# Nanobody design against a bacterial bAvd-like domain-containing protein

Target, a bAvd-like domain-containing protein: MTLANKPKLYLAMYKFIKYLYTLVHNFPKEYKYSLGENILQSGWETLDDIVFANNLPNTKKKPYIKRACGNFERLILKLHMAFKLKLFSPKQMEFIILHEVEIEKMLKGWYKWANQKY

Starting nanobody (numbered sequentially along the chain, as is the target): QVQLVESGGGLVQAGGSLRLSCAASGYTFSSYNDGWYRQAPGKERELVAGIFLRWGYIYYADSVKGRFTISRDNAKNTVYLQMNSLKPEDTAVYYCAADQSNIESDDYWGQGTQVTVSS

Predicted complex (target, then binder):
Amino acid sequence: MTLANKPKLYLAMYKFIKYLYTLVHNFPKEYKYSLGENILQSGWETLDDIVFANNLPNTKKKPYIKRACGNFERLILKLHMAFKLKLFSPKQMEFIILHEVEIEKMLKGWYKWANQKY
Amino acid sequence: QVQLVESGGGLVQAGGSLRLSCAASGYTFSSYNDGWYRQAPGKERELVAGIFLRWGYIYYADSVKGRFTISRDNAKNTVYLQMNSLKPEDTAVYYCAADQSNIESDDYWGQGTQVTVSS
């Protein structure tokens, strides 16, 4: 794993949040300002932790990388709930899966690098 | 110890078929997401087909829909990729991968198998 992957992770998560706004915009009112806002909040919390970890010395990054991973997992759980509630289509689910795969691999790689420090 | 071993690659003429196999040891497929990725020279690795347990969904890239089929034999701990109507654009190294939707768990990758489609 290299430090060059940090700009890619930030960009991937930023693009995913942009997509999530379009997704939540189309939620029925009864979900938009509850589950929808929670989805968006989890997305921003994930990106905030990525930025936090990037700005720390390498020896201090690990807890915030792990927190970003936890926030991302909670985001995916909420998106899975939204799918079970039929709030988006199978085509939209495919886009979510592609974002999930890309971001999870980068987060896992970053966490593994931090966990192997020394 | 988890190991993934691909087989079934090779040289084939356009329009032909190949079946890739990925035999796993050291884990049970039913608790893992399984996928086939490919990487052509000078290109980024892309997901071709995947089984995603959380979603109950089988994904195919648009470039292979209708031509490729992923399947899994849990009794043999083996994942297959049936590739029909092969095109020169399908030429790549194909990798099988397994992961759990758990950030702290390791991802597992095979060594890769070359698929070359000639015109």
């Amino acid at each position: 794993m290299t430090l060059a992957n940090k700009p890619k992770l930030y960009l991937a998560m930023y693009k995913f949040i942009k997509y999530l706004y379009t997704l939540v915009h189309n939620f029925p009112k009864e979900y938009k300002y509850s589950l929808g806002e929670n989805i968006l909040q989890s997305g921003w919390e994930t990106l905030d932790d990525i930025v936090f970890a990037n700005n720390l010395p390498n020896t201090k990054k690990k807890p915030y990388i792990k927190r970003a991973c936890g926030n991302f997992e909670r985001l995916i759980l909420k998106l899975h709930m939204a799918f079970k509630l039929k709030l988006f289509s199978p085509k939209q689910m495919e886009f979510i899966i592609l974002h999930e795969v890309e971001i999870e691999k980068m987060l896992k790689g970053w966490y593994k690098w931090a966990n192997q420090k020394y | 110890q988890v190991q993934l071993v691909e087989s079934g690659g090779g040289l084939v003429q356009a329009g032909g078929s190949l079946r890739l196999s990925c035999a796993a040891s050291g884990y049970t497929f039913s608790s893992y997401n399984d996928g086939w990725y490919r990487q052509a020279p000078g290109k980024e690795r892309e997901l071709v087909a995947g089984i995603f347990l959380r979603w109950g969904y089988i994904y195919y890239a648009d470039s292979v829909k209708g031509r490729f089929t992923i399947s899994r034999d849990n009794a043999k701990n083996t994942v297959y990729l049936q590739m029909n109507s092969l095109k020169p654009e399908d030429t790549a190294v194909y990798y099988c991968a397994a992961d759990q939707s758990n950030i702290e768990s390791d991802d597992y990758w095979g060594q890769g198998t070359q698929v070359t489609v000639s015109s």

All structures and outcomes here are computed predictions, and none was measured in a lab.

## W55M + Y57I + N102Y + I103L

In CDR2, W55 lay against target L79, H80, F83, M93, I96 and I97 and hydrogen-bonded to E100. Y57 contacted target M93, E94 and I97, with a hydrogen bond to E94. In CDR3, N102 made a backbone hydrogen bond with target K108, and I103 touched target C69 and E104.

Predicted binding was far weaker, and the candidate could not be placed reliably on the target. Removing the CDR2 rings and their hydrogen bonds is a plausible cause, though no mutation was isolated.

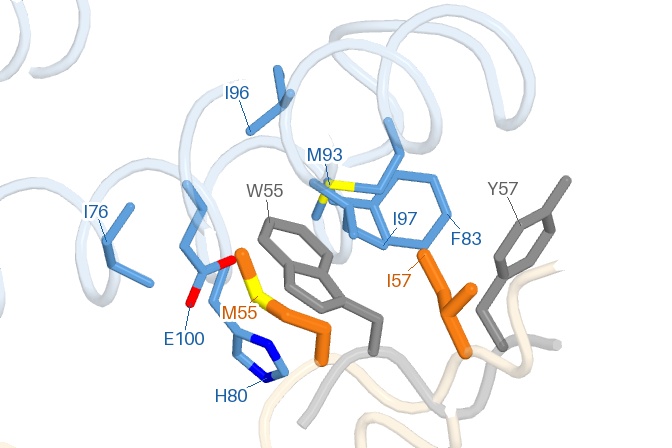
W55M and Y57I near target H80, F83, I97 and E100, with old side chains in gray, new ones in orange and target residues in blue. Throughout, dashed lines are the polar contacts of just the one model drawn; the description keeps to bonds found in a majority of the models.

## N102D + I103A + E104A + S105R

Beside N102 and I103, binder E104 formed a salt bridge with target K66, while S105 grazed K108.

The candidate underperformed the parent sequence in silico. D102 lost the backbone hydrogen bond, A103 kept only target C69, and A104 could not pair with K66. Although D106 gained contact with target K112, the trimmed loop probably fitted less closely.

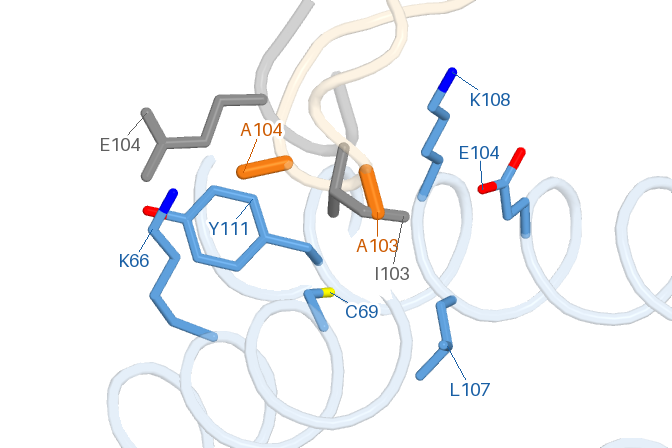
I103A and E104A near target K66, C69, E104 and Y111.

## R54I + Y59F + N102K + D107Y

R54 rested on target I76 and H80, with a backbone hydrogen bond to H80 and a salt bridge to E100. Y59 touched target E94 and L98. N102 bonded to target K108, and D107 paired with both K105 and K108.

Predicted binding came out weaker. F59 preserved the tyrosine's contacts, but I54 kept only target H80, K102 hardly reached K108, and Y107 merely leaned on K105. The lost charge pairing may explain the drop.

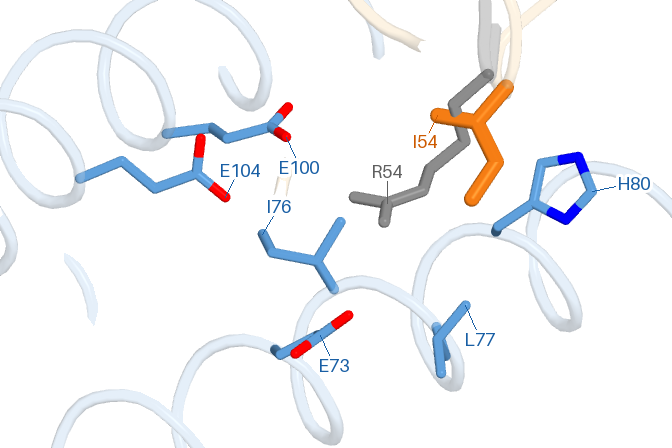
R54I near target I76, H80 and E100.

## F52R + Q100N + E104D

F52 covered target I97 and V101. Q100 made a backbone hydrogen bond with target K108, and binder E104 paired with K66.

This combination underperformed by a wide margin in silico. R52 formed salt bridges with target E100 and E104 but left V101. N100 kept its bond, and D104 lost target K66. The new ion pairs may have been poor compensation for an aromatic ring on a hydrophobic patch.

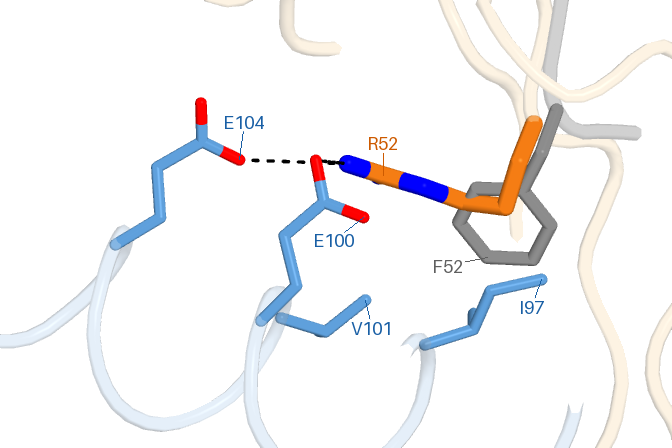
F52R near target I97, E100, V101 and E104.

## E104D

This mutation alone shortened the CDR3 acid that paired with target K66.

Predicted binding was essentially unchanged, and the parent sequence was retained. D104 only brushed target Y111, so the K66 salt bridge appeared dispensable. That points to F52R or Q100N as the source of the previous candidate's decline.

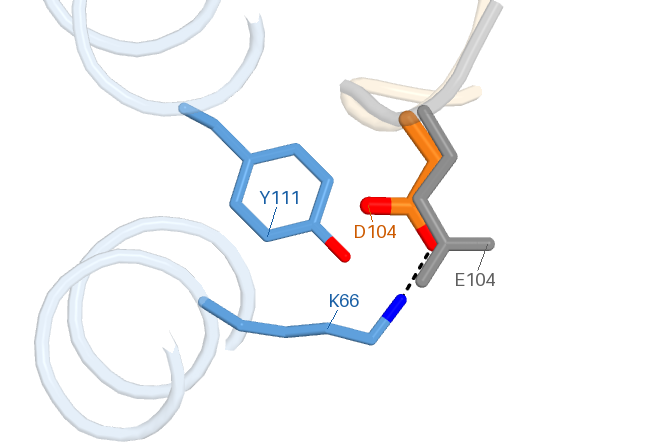
E104D near target K66 and Y111.

## D99P

D99, early in CDR3, formed a salt bridge with target K108 but also sat near the like-charged target E104.

The proline candidate underperformed in silico. P99 had no consistent target contact, and D107 lost its pairing with target K105. New contacts from binder E104, S105 and D106 to target Y111, K108 and K112, respectively, did not compensate. Proline's rigid backbone may have shifted the loop unfavorably.

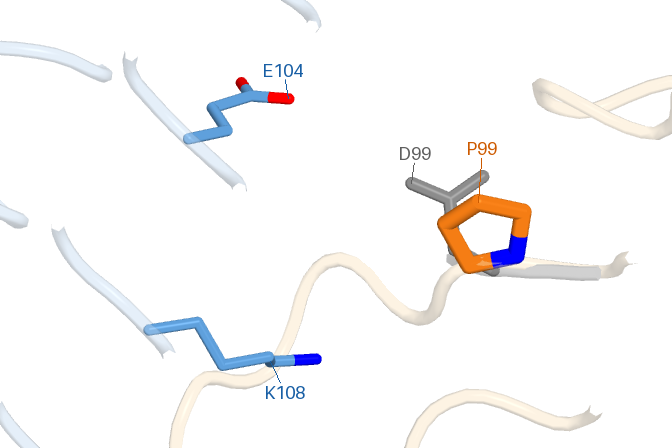
D99P near target E104 and K108.

## Y57F + Y59N + D99K

Both tyrosines touched target E94, Y57 through a hydrogen bond, and they also covered I97 and L98, respectively. D99 paired with target K108.

Predicted binding was much weaker, with no dependable docked arrangement. Phenylalanine cannot make that hydrogen bond, asparagine offers little nonpolar surface, and lysine could repel target K108. Any of these might have contributed.

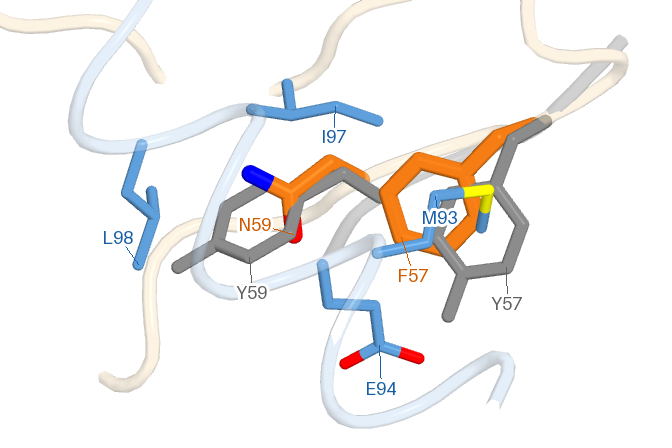
Y57F and Y59N near target M93, E94, I97 and L98.

## F29I + G56E + Y59L + E104D

Neither F29 in CDR1 nor G56 in CDR2 touched the target consistently. Y59 lay on target E94 and L98, and binder E104 paired with K66.

The candidate outperformed the starting nanobody in silico and became the parent sequence. E56 formed a salt bridge with target K84, L59 added I97 to the tyrosine's contacts, and I29 stayed off the interface. In CDR3, I103 gained target E73 and D106 paired with K112, while the Q100–K108 and D107–K105 links disappeared. Since E104D alone had been neutral, the added charge pair and hydrophobic contact in CDR2 are likely contributors, though neither was tested separately.

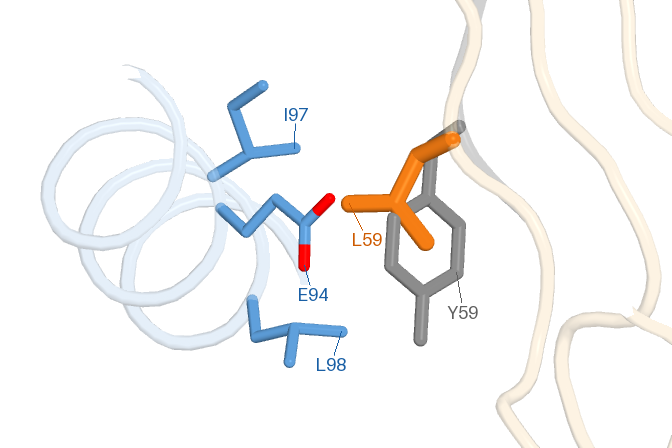
Y59L near target E94, I97 and L98.

## W55Y + Y57Q + S101L

W55 and Y57 covered the surface around target M93 and I97, hydrogen-bonding to E100 and E94, respectively. S101 skimmed target E100 and E104.

Relative to the new parent sequence, predicted binding was far weaker. Y55 still bonded to target E100 but lost L79 and I96, and Q57 retained only I97. L101 reached target E104, while E56 lost K84. Thinner CDR2 packing probably outweighed the gains in CDR3.

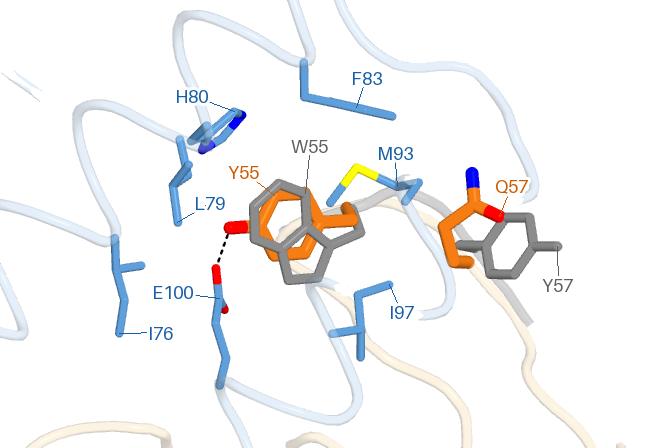
W55Y and Y57Q near target L79, F83, M93, I97 and E100.

## Y57F + S101V + S105A

Each mutation removed a hydroxyl. That of Y57 bonded to target E94, whereas S101 was only loosely near target E100 and E104, and S105 near K108 and K112.

In silico, the candidate underperformed heavily. F57 kept the ring's contacts without the hydrogen bond, and V101 and A105 remained peripheral. W55 also lost target F83 and its bond to E100. The E94 bond may help hold CDR2 in position, although the serine mutations cannot be excluded.

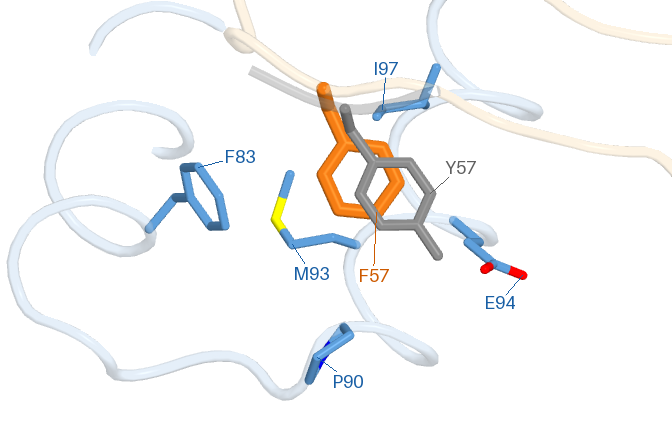
Y57F near target M93, E94 and I97.

## Y57H

Only Y57 changed, the CDR2 residue that lay on target M93, E94 and I97 and hydrogen-bonded to E94.

Predicted binding was stronger, and H57 was carried forward. Histidine preserved all these interactions, while I103 lost its packing against target E73. A ring that can donate a hydrogen bond seems to suit this site, consistent with the poorer candidates carrying isoleucine, phenylalanine or glutamine. The contacts do not explain why histidine beat tyrosine.

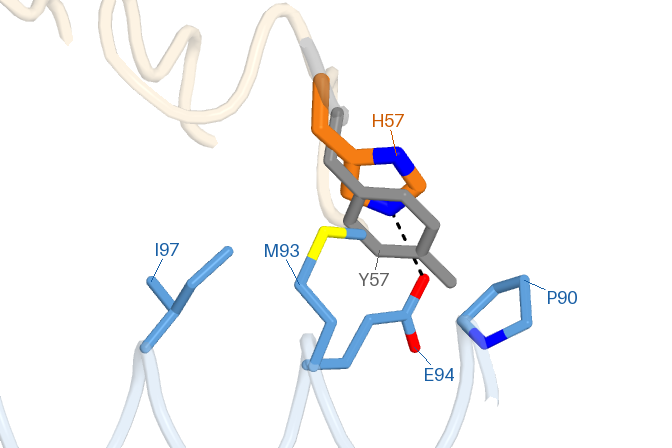
Y57H near target P90, M93, E94 and I97.

## W55Y + N102Q + I103D

W55 occupied the patch lined by target L79, F83 and I96. N102 made its backbone bond with target K108, and I103 touched C69 and K108.

Predicted binding was much weaker, and no trustworthy complex emerged. As in the other candidates lacking W55, a smaller side chain may have underfilled the patch. Putting a charge in place of I103 could have added to the cost.

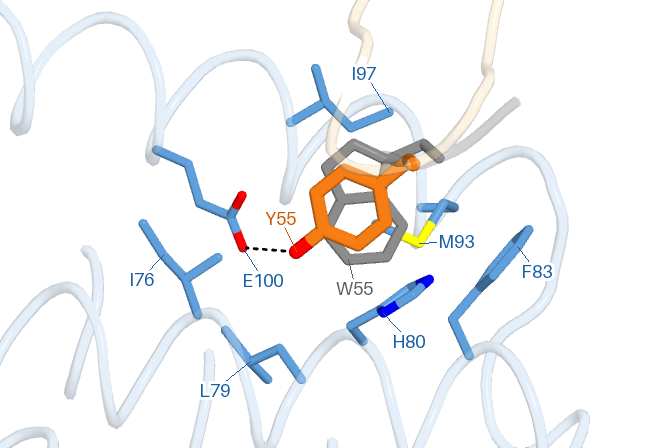
W55Y near target L79, H80, F83 and E100.

## F52Y + R54K + N102T + S105N

F52 covered target I97 and V101, and R54 lay along I76 and H80. N102 bonded to target K108, which S105 only grazed.

The candidate underperformed the parent sequence by a large margin in silico. Yet the listed interactions all survived, and K54 even formed a salt bridge with target E100. The contacts leave this result unexplained.

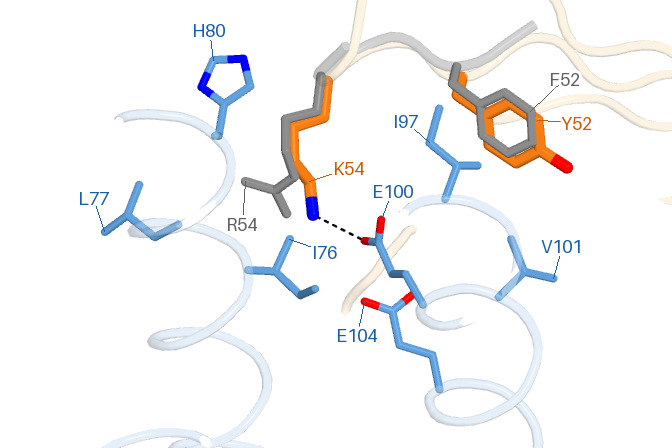
R54K and F52Y near target I76, H80, I97, E100 and V101.

## D99A + D106Y + D107A

These mutations removed acids from CDR3. D99 sat near target E104, D106 lightly touched K112, and D107 formed a salt bridge with K108.

The result was weaker predicted binding. Y106 packed against target Y111 and K112 and hydrogen-bonded to N115, but both alanines only brushed K108, and N102 lost its bond to it. Stripping negative charge beside these lysines likely cost more than the tyrosine supplied.

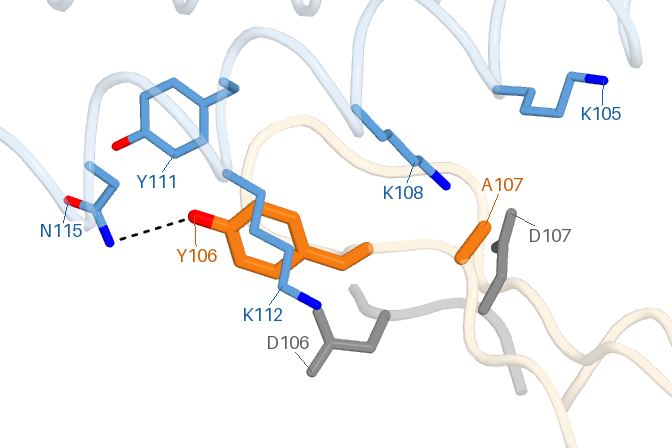
D106Y and D107A near target K108, Y111, K112 and N115.

## N102D + S105Y + D106E

N102 held the backbone bond with target K108, while S105 and D106 lay loosely beside K108 and K112, respectively.

The candidate performed on a par with the parent sequence in silico and was not adopted. Y105 took over backbone bonding to target K108, which D102 and E106 only skimmed, and D99 paired with K105. The loop seems to have swapped roughly equivalent contacts.

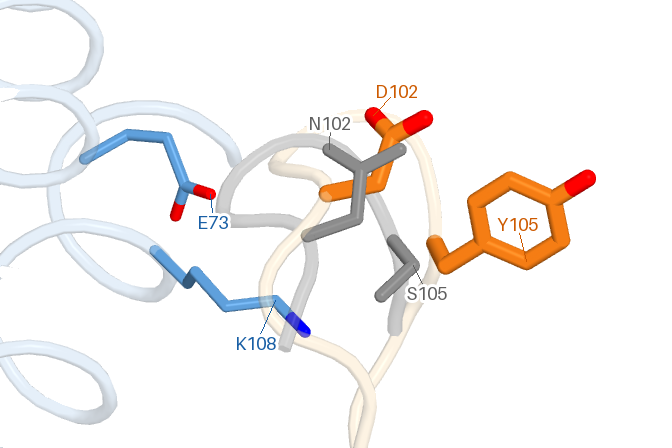
S105Y and N102D near target E73 and K108.

## D99W + Q100R + D106E

D99 remained near the like-charged target E104, Q100 had no lasting target contact, and D106 grazed target K112.

Predicted binding was stronger, and all three mutations were kept. W99 only lightly touched target V101 and K108, but it removed the close approach of like charges. R100 replaced N102 in backbone bonding to target K108, and E106 formed a salt bridge with K112. D106E had made no such bridge in the previous candidate, so its effect probably depended on the surrounding loop.

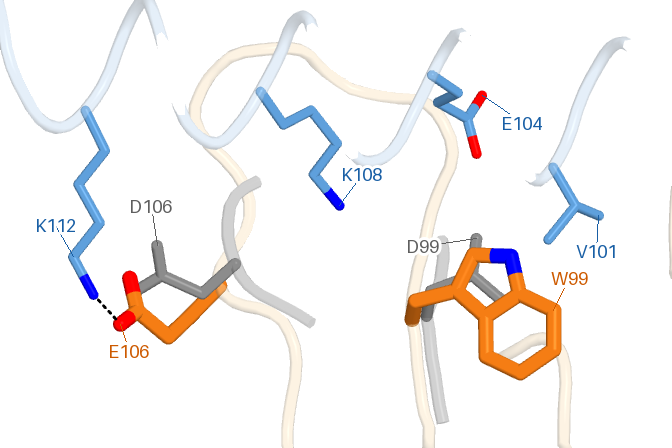
D99W and D106E near target V101, E104, K108 and K112.

## The final design

The best design carried F29I + G56E + Y57H + Y59L + D99W + Q100R + E104D + D106E. Its interface was confidently modelled, and its predicted binding was far stronger than the starting nanobody's.

Final sequence: QVQLVESGGGLVQAGGSLRLSCAASGYTISSYNDGWYRQAPGKERELVAGIFLRWEHILYADSVKGRFTISRDNAKNTVYLQMNSLKPEDTAVYYCAAWRSNIDSEDYWGQGTQVTVSS

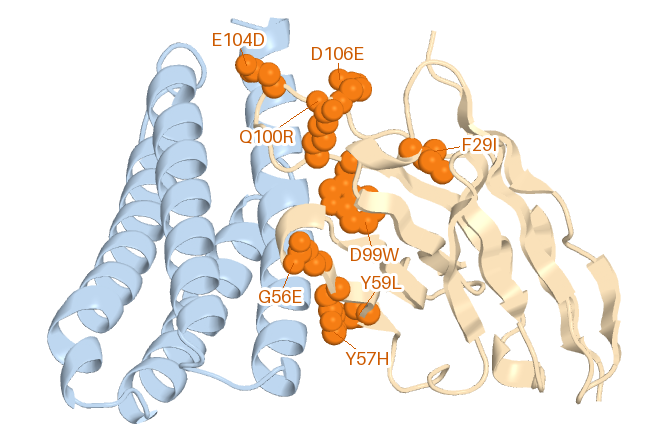
The final complex, with the target in pale blue, the binder in pale orange and the side chains that differ from the start as orange spheres.

## What the predictions favor against this target

The predictions favored a CDR2 that covers the helical surface around target I97. That meant tryptophan at binder position 55 to span target L79, F83, M93 and I96, phenylalanine at 52 over I97 and V101, and a hydrophobic residue such as leucine at 59 by L98. Position 57 preferred a ring able to hydrogen-bond to target E94, with histidine ahead of tyrosine. Arginine at 54 lay along target I76 and H80, and glutamate at 56 paired with K84.

In CDR3, the favored pattern was acids at 106 and 107 facing target K112 and K108, a backbone hydrogen bond to K108, and isoleucine at 103 against C69. The salt bridge to target K66 was dispensable. Position 99 did not need an acid, since tryptophan served there alongside Q100R and D106E.

The predictions argued against proline at 99 and, less directly because the mutations came in groups, against replacing F52, R54, W55, I103 or D107, or giving up either the ring or the hydrogen bond at 57. New salt bridges did not rescue candidates that disturbed the CDR2 core.